The target is the RanBD1 domain of the human E3 SUMO-protein ligase RanBP2.

Target sequence: HFEPVVPLPDKIEVKTGEEDEEEFFCNRAKLFRFDVESKEWKERGIGNVKILRHKTSGKIRLLMRREQVLKICANHYISPDMKLTPNAGSDRSFVWHALDYADELPKPEQLAIRFKTPEEAALFKCKFEEAQSILKA

Starting binder sequence: MTLEEALLKEGLLYIVLVNKKKKELFVYVSPDDDYATEELRKKIENNEEFHRLAYKIVVQFLKKEFLGYKLKVVVRIGGGRSVTRYATLDDNIQ

The two are predicted to dock like this:
């Protein structure tokens, strides 16, 4: 057998579900989620947050995977009625609400995200709001 | 220096929820998972002066932008417990 455990060049057999999407934004961030049971904001993951537009349907979603294991920690459509609110007193954090699909069933979540720099946060806000504008058109 | 920087120096993260219609601020403060040591968590849990310090920092940084708002600050101290303080943000608050 030629299956050598040999690293074949196309071991990209891992499908992420992003293959038909165009990337509007990608940057590293820390995600927090409000845990209703404990009444605490808890870190949900660190990794790349992406804004993705489906090439055919035009739907736009926010997707984030934890960088170590690539497990999804945020996954929800962006809609024109969402409000990305700057966390007061921060130049690099935002708070919003979403119906999130990171788990098996859609769940209403309170989410917060923190970027390393204000410049990264500003670009995220710009692209998030650009997505909303596209969807209103 | 921002509110976020001031609280992070103390090992604390925070989230502010703003209700503009009711003029209310709900501020949640807790140990940051990356910066909070066990020693810090014990200090927060057992130190009223630290709780007051966190509260004062929040008030100082939010006072001018949110003048006239009703403020609720919840400082989470572990084990499902918290210390809550209320204020109205006005010119006289310290």

Every structure and every effect on binding described here is computed rather than measured.

The first candidate is I15L+D32W. In the starting binder, which serves as the template, I15 rests against target W41 and D32 forms a salt bridge with target R114. The variant's predicted engagement with the target fades sharply. It has no reliable pose, so new contacts cannot be read. Tryptophan cannot replace the charge pairing, but either edit could be responsible, and neither is kept.

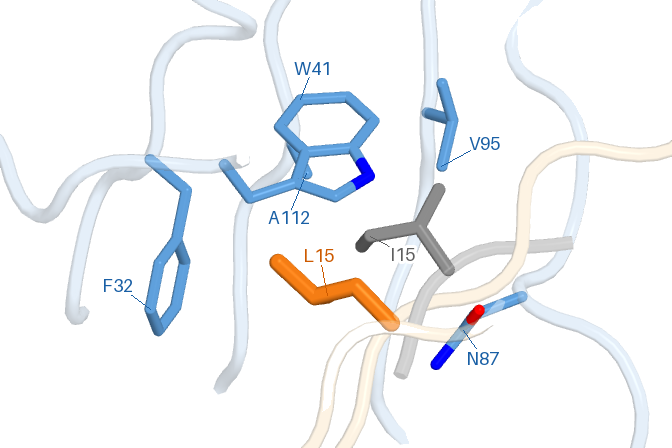
I15L near target F32, W41 and A112, with the old side chain gray, the new one orange and target residues blue. Each close-up shows one of several predicted models, with close polar atoms joined by dashes; the text follows the consensus of the predictions, so the two can differ.

Next comes T2H+L3Y+V16S. Binder T2 only grazes the target, L3 makes a backbone hydrogen bond with target G89, and V16 bonds through its backbone to target N87 while touching A88. The modeled complex suggests that these edits greatly loosen binding. The binder's placement becomes uncertain, perhaps because tyrosine crowds the target loop or serine gives up a nonpolar contact. The template stays.

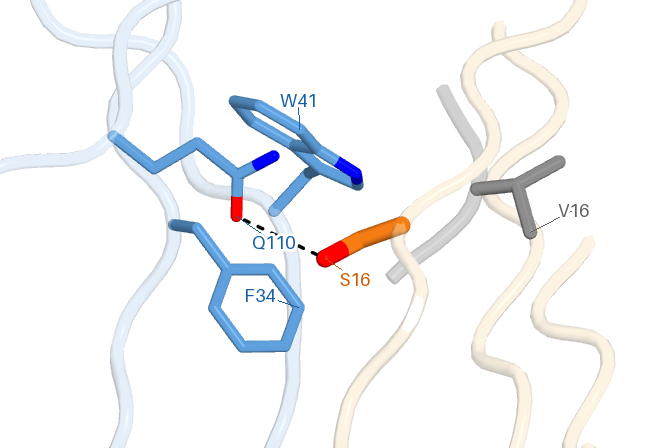
V16S with target F34, W41 and Q110, the old binder overlaid on the new pose.

E4H changes a glutamate that hydrogen-bonds to target G89, S90 and S93 and pairs with target R92. Introduce it and what you get is a steep decline in predicted binding. No dependable pose emerges, and the edit is dropped. As a lone edit, it points to glutamate's importance here: a mostly neutral ring probably cannot serve both the arginine and the serines as a carboxylate does.

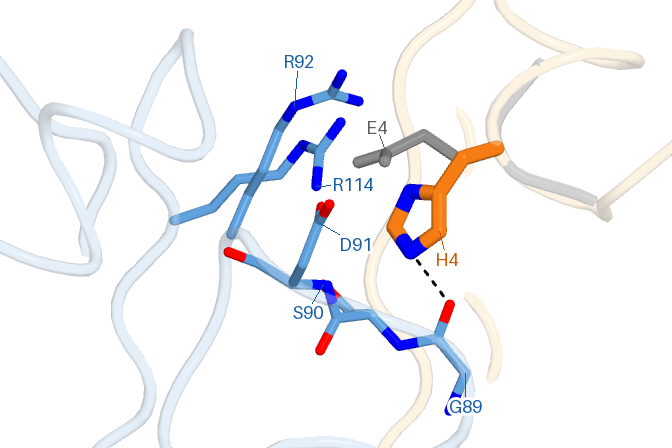
E4H with target S90, R92 and R114, the old binder overlaid on the new pose.

Y14H+Y28T replaces two tyrosines. Binder Y14 lies on target N87 and bonds to the backbone of A88, G89 and S90, while binder Y28 leans on target F34 and W41. The pair leaves the design a much stronger predicted binder, and it becomes the template. H14 keeps the bonds to target N87 and A88, T28 touches target W41 and bonds to its backbone, and binder E4 gains a salt bridge with target R114. A small hydroxyl side chain may let the binder's second strand sit closer, though the two edits are not separated here.

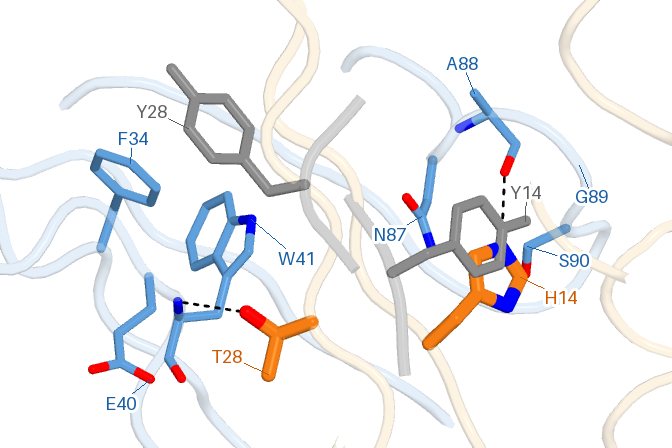
Y14H+Y28T with target F34, W41 and the N87 to S90 loop.

In V16T+D33Y+K72Q, V16 contacts target N87 and A88, D33 brushes target K30, and K72 bonds to the backbone of target S38 and K39. Engagement is predicted to fade severely, so the edits are set aside. No trustworthy pose is available to explain why. Both polar replacements of V16 have now accompanied large losses, hinting at a need for a nonpolar side chain, but neither came alone.

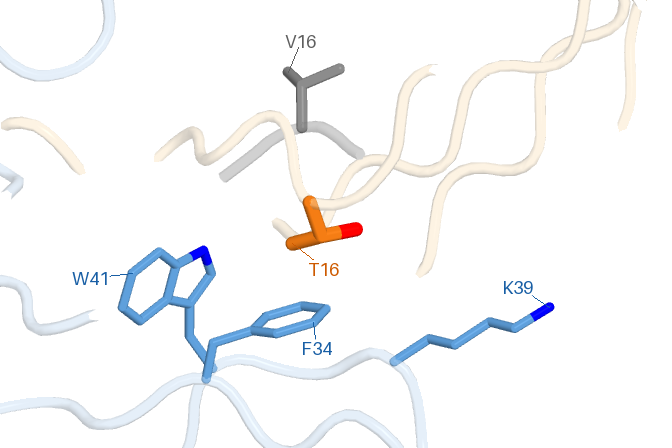
V16T with target F34, K39 and W41, the old binder overlaid on the new pose.

I15Q alters a first-strand residue nestled among target F32, W41, N87 and A112. The modeled complex suggests essentially unchanged binding, and the template keeps isoleucine. Glutamine still touches both aromatic rings, so its methylene groups may supply enough of the packing.

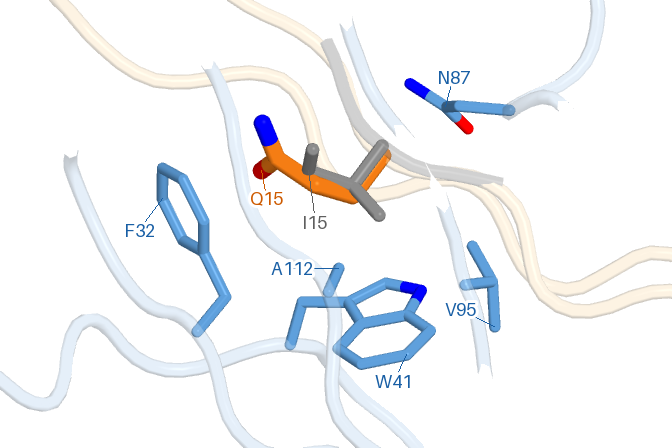
I15Q among target F32, W41, N87 and A112.

L8R+H14Y+V59A edits L8, which skims target R92 and R114, H14, which bonds to target N87 and A88, and V59, which has no stable target contact. The result is no real shift in predicted binding, and the template stands. R8 sits near the like charge of target R92, while Y14 regains its bonds along the target loop. Tolerance of tyrosine here suggests that the earlier gain owes more to Y28T.

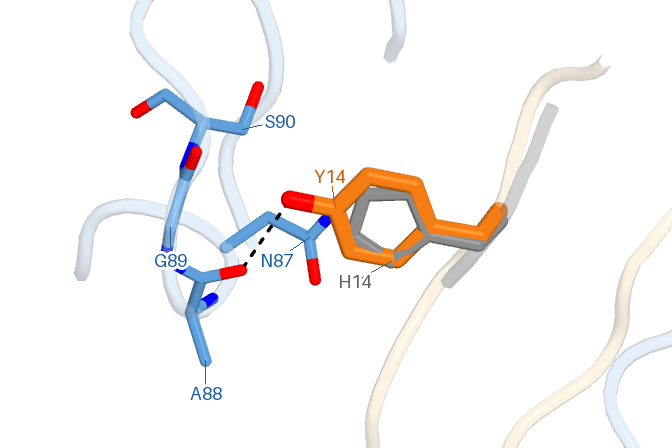
H14Y beside target N87, A88, G89 and S90.

E4I+H14Q+T28L changes three polar contacts: E4 with target S90, R92 and R114, H14 with target N87 and A88, and T28 with target W41. It leaves the design a far weaker predicted binder and is discarded. The pose is unresolved, but isoleucine cannot form salt bridges and leucine lacks threonine's hydroxyl. Given E4H, losing the glutamate could be enough by itself.

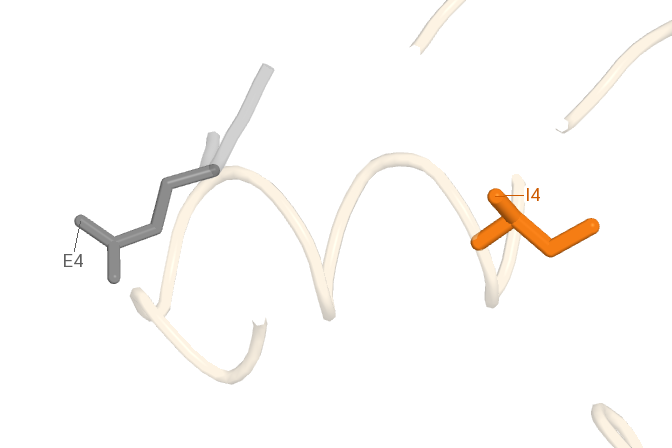
E4I, the old binder overlaid on the new pose, with no target residue near enough to draw.

In L13Q+T28S+K72H, L13 lies against target F32 and R114, T28 bonds to target W41, and K72 reaches the backbone of target S38 and K39. Predicted engagement remains steady, so the template is unchanged. Q13 hydrogen-bonds to target K30, E43 and R114, possibly offsetting the bonds that H72 loses. S28 preserves threonine's contacts, consistent with a small hydroxyl side chain suiting that spot.

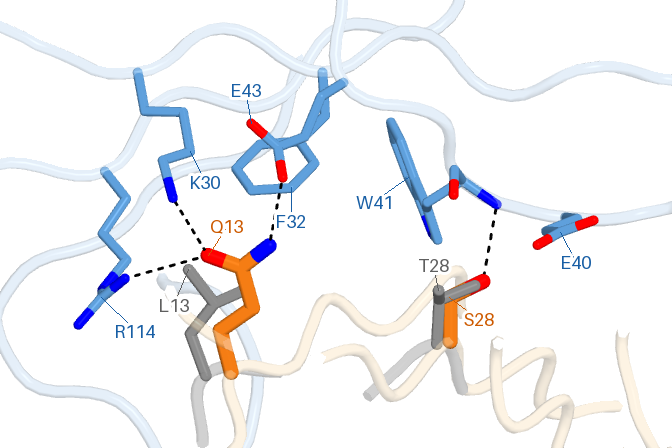
L13Q+T28S with target K30, F32, W41, E43 and R114.

R76K swaps a third-strand arginine that pairs with target E40. The modeled complex suggests slightly tighter binding, and the edit joins the template. Lysine keeps the salt bridge and adds a hydrogen bond to the backbone of target W41. Its more compact charged tip may fit better against this target strand.

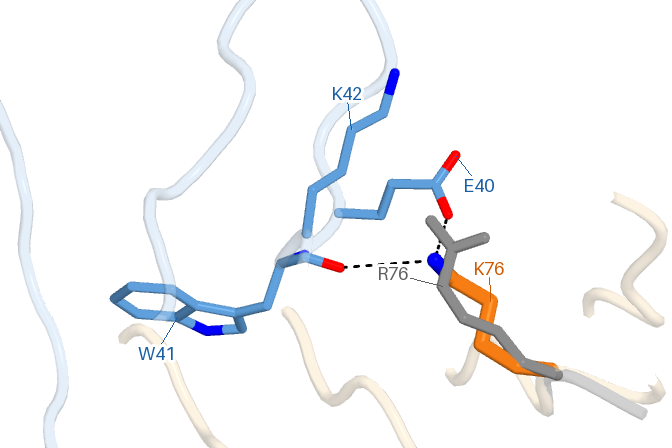
R76K beside target E40, W41 and K42.

L8R+H14F+L25I changes L8 at the fringe of target R92 and R114, H14 on target N87 and A88, and L25, which has no lasting target contact. Introduce these and you get a decline in predicted binding, so none is kept. F14 rests on target G89 and S90 without the bond to A88, R8 approaches target R92, and binder E4 loses its bridge to target R114. Repulsion and lost polar contacts may add up, although L8R was tolerated in another combination.

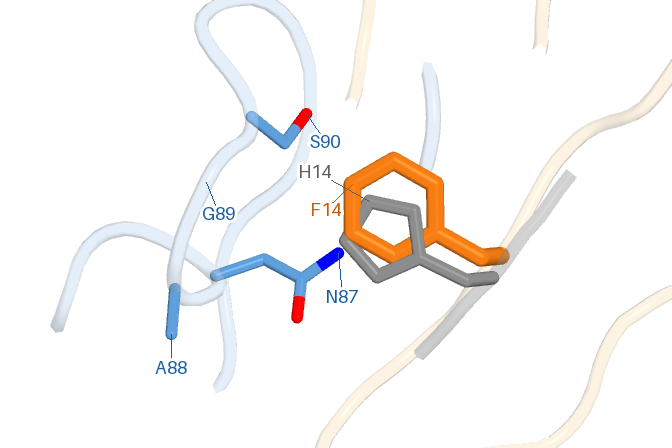
H14F beside target N87, A88, G89 and S90.

L8E+L13E+K76R replaces L8, near target R92, L13, on target F32 and R114, and K76, which engages target E40 and W41. It leaves an about equally good predicted binder, and the template holds. E8 pairs with target R92 and E13 with target K30 and R114, while R76 lacks the bond to target W41. The new salt bridges may only repay that loss and the cost of pulling charges out of water.

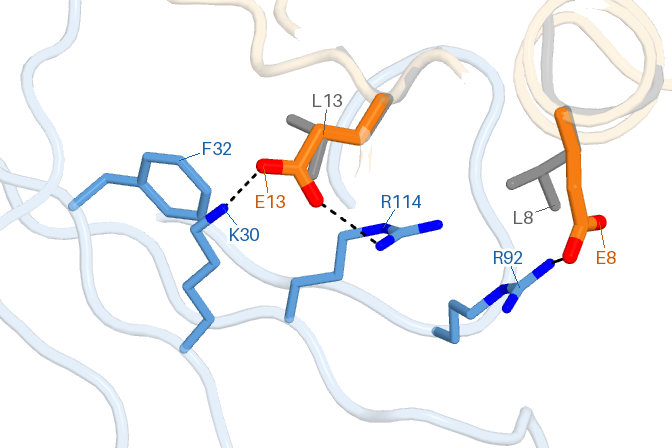
L8E+L13E with target K30, F32, R92 and R114.

L8Q alone changes the leucine that lightly touches target R92 and R114. Engagement is expected to remain steady, and leucine stays. Glutamine only just reaches target R92, which suggests that this helix position is too peripheral to contribute much.

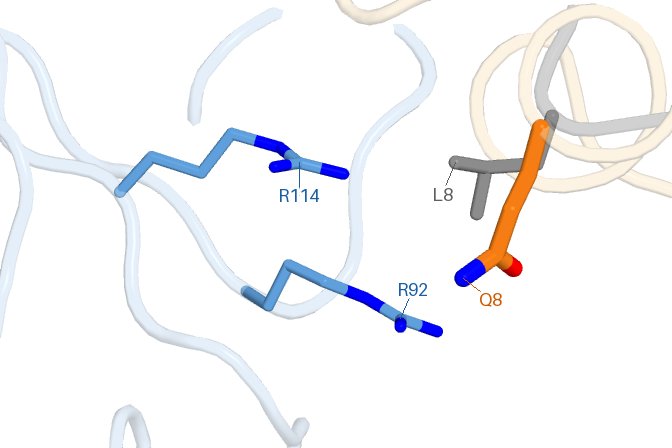
L8Q near target R92 and R114.

L40N edits a second-helix residue with no consistent target contact. The modeled complex suggests no appreciable change in binding, and the edit is not adopted. Asparagine also stays off the target. Elsewhere, binder D34 takes over from D33 in pairing with target K30, probably an even trade.

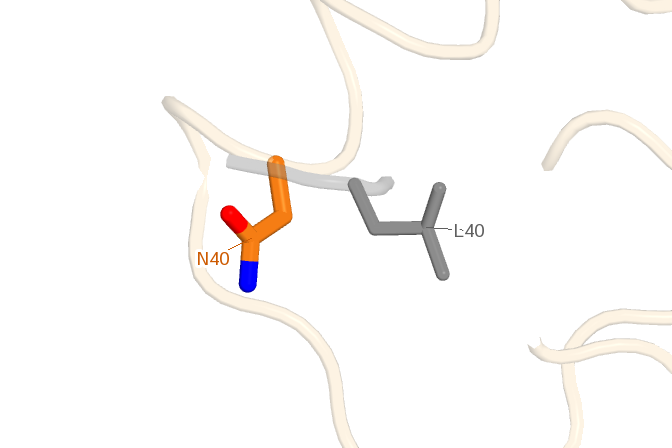
L40N, the old binder overlaid on the new pose, with no target residue near enough to draw.

L13S+H14F changes neighbors on the first strand, L13 against target F32 and R114 and H14 against target N87 and A88. What you get is no shift in predicted binding, and no new template. S13 hydrogen-bonds to target R114, and F14 covers target A88, G89 and S90. Phenylalanine can evidently be accommodated, so the earlier decline with H14F probably depends on the accompanying edits.

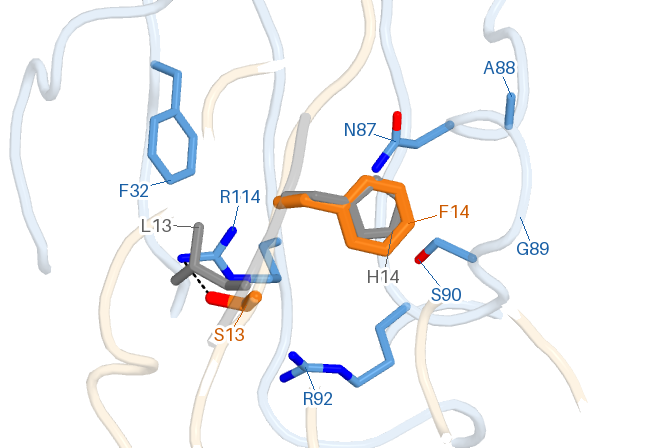
L13S+H14F with target F32, R114 and the N87 to S90 loop.

L40N+E48P+R85Y alters the binder's second helix, a loop and its fourth strand, at positions without stable target contacts. It leaves the design a stronger predicted binder, and all three edits enter the template. The new residues make no steady contact either, but binder Y35 now meets target F115 and binder D34 pairs with target K30. Since L40N alone was neutral, the gain probably involves E48P or R85Y. Proline might stiffen its loop, but direct contacts do not explain the result.

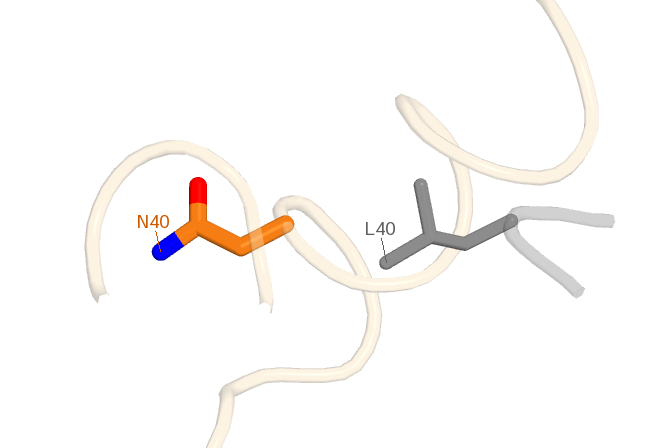
L40N in an overlay of the old binder on the new pose, with no target residue in drawing range.

In F26Y+Y35W, F26 rests on target F34 and K39, and Y35 on target F115 and K116. Predicted engagement holds steady, and neither edit is carried forward. Y26 keeps the same partners, while W35 also spreads over target A29, K30, I46 and R114. A broader footprint need not help, perhaps because settling a bulky ring on a binder loop has its own cost.

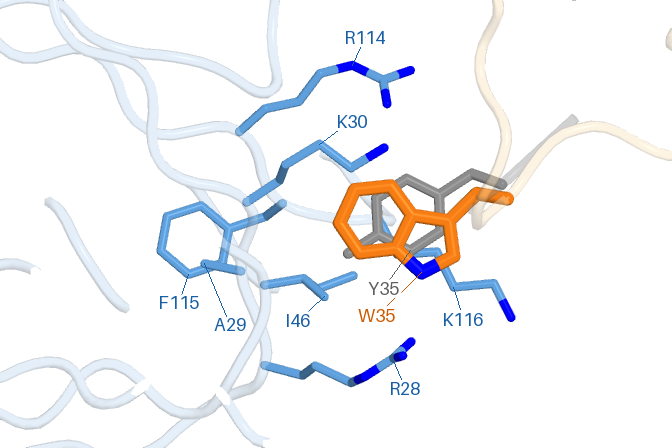
Y35W with target A29, K30, I46, R114, F115 and K116.

H14Y+K22E+R52Y combines a change to H14, bonded to target N87 and A88, with two at positions lacking steady target contacts. The modeled complex suggests that binding probably loosens, so the template stays. Y14 adds bonds to the backbone of target G89 and S90, and E22 and Y52 remain off the target. Binder L3 loses target G89 and binder D34 trades target K30 for R28, but the cause is unclear.

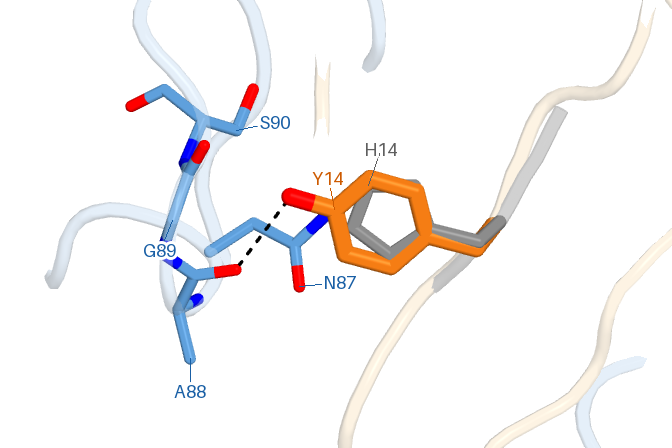
H14Y with the target loop from N87 to S90.

H14Y+R41K again replaces the histidine on target N87 and A88, along with a second-helix arginine that has no regular target partner. Introduce the pair and predicted binding does not shift, so neither is kept. Y14 again bonds along the target loop, K41 stays clear of the target, and binder L3 loses target G89. Tyrosine's extra hydrogen bonds seem to bring no net advantage over histidine.

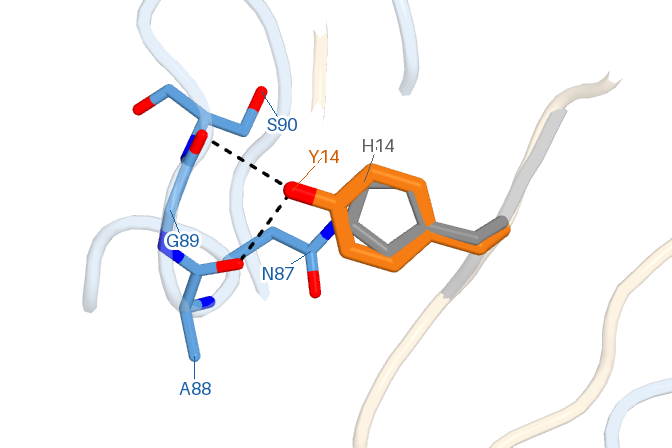
H14Y next to target N87, A88, G89 and S90.

The best design overall carries Y14H+Y28T+L40N+E48P+R76K+R85Y and is predicted to bind far better than the start.

Final sequence: MTLEEALLKEGLLHIVLVNKKKKELFVTVSPDDDYATEENRKKIENNPEFHRLAYKIVVQFLKKEFLGYKLKVVVKIGGGRSVTYYATLDDNIQ

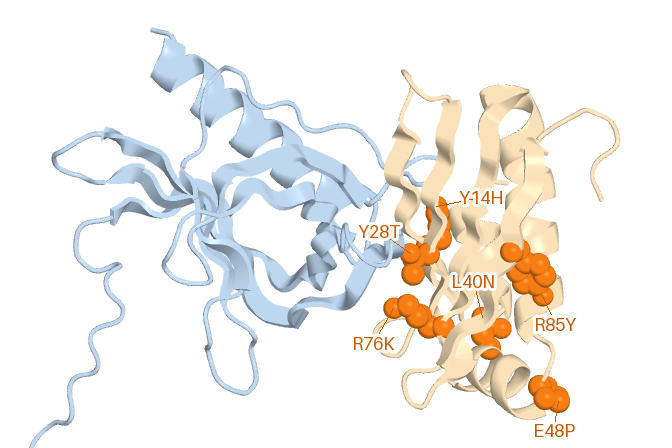
The whole final complex, target pale blue and binder pale orange, with side chains that differ from the start as orange spheres.

Against this target, the predictions favor a glutamate at binder position 4, where it meets target S90, R92 and R114. They favor a small hydroxyl side chain, threonine or serine, at position 28 beside target W41, and slightly prefer lysine to arginine at position 76 opposite target E40. The binder's first strand holds target N87 through backbone bonds from positions 14 and 16, which may explain some of its tolerance: position 14 can take histidine, tyrosine or, in some settings, phenylalanine, and positions 13 and 15 accept certain polar replacements. N40, P48 and Y85 are favored as a group, apparently acting indirectly.

The predictions argue most directly against removing E4. Polar residues at binder position 16, large side chains at 28 and loss of the D32 charge also look risky, though that evidence comes from combined edits. Extra salt bridges or a larger ring at the rim bring no clear predicted gain.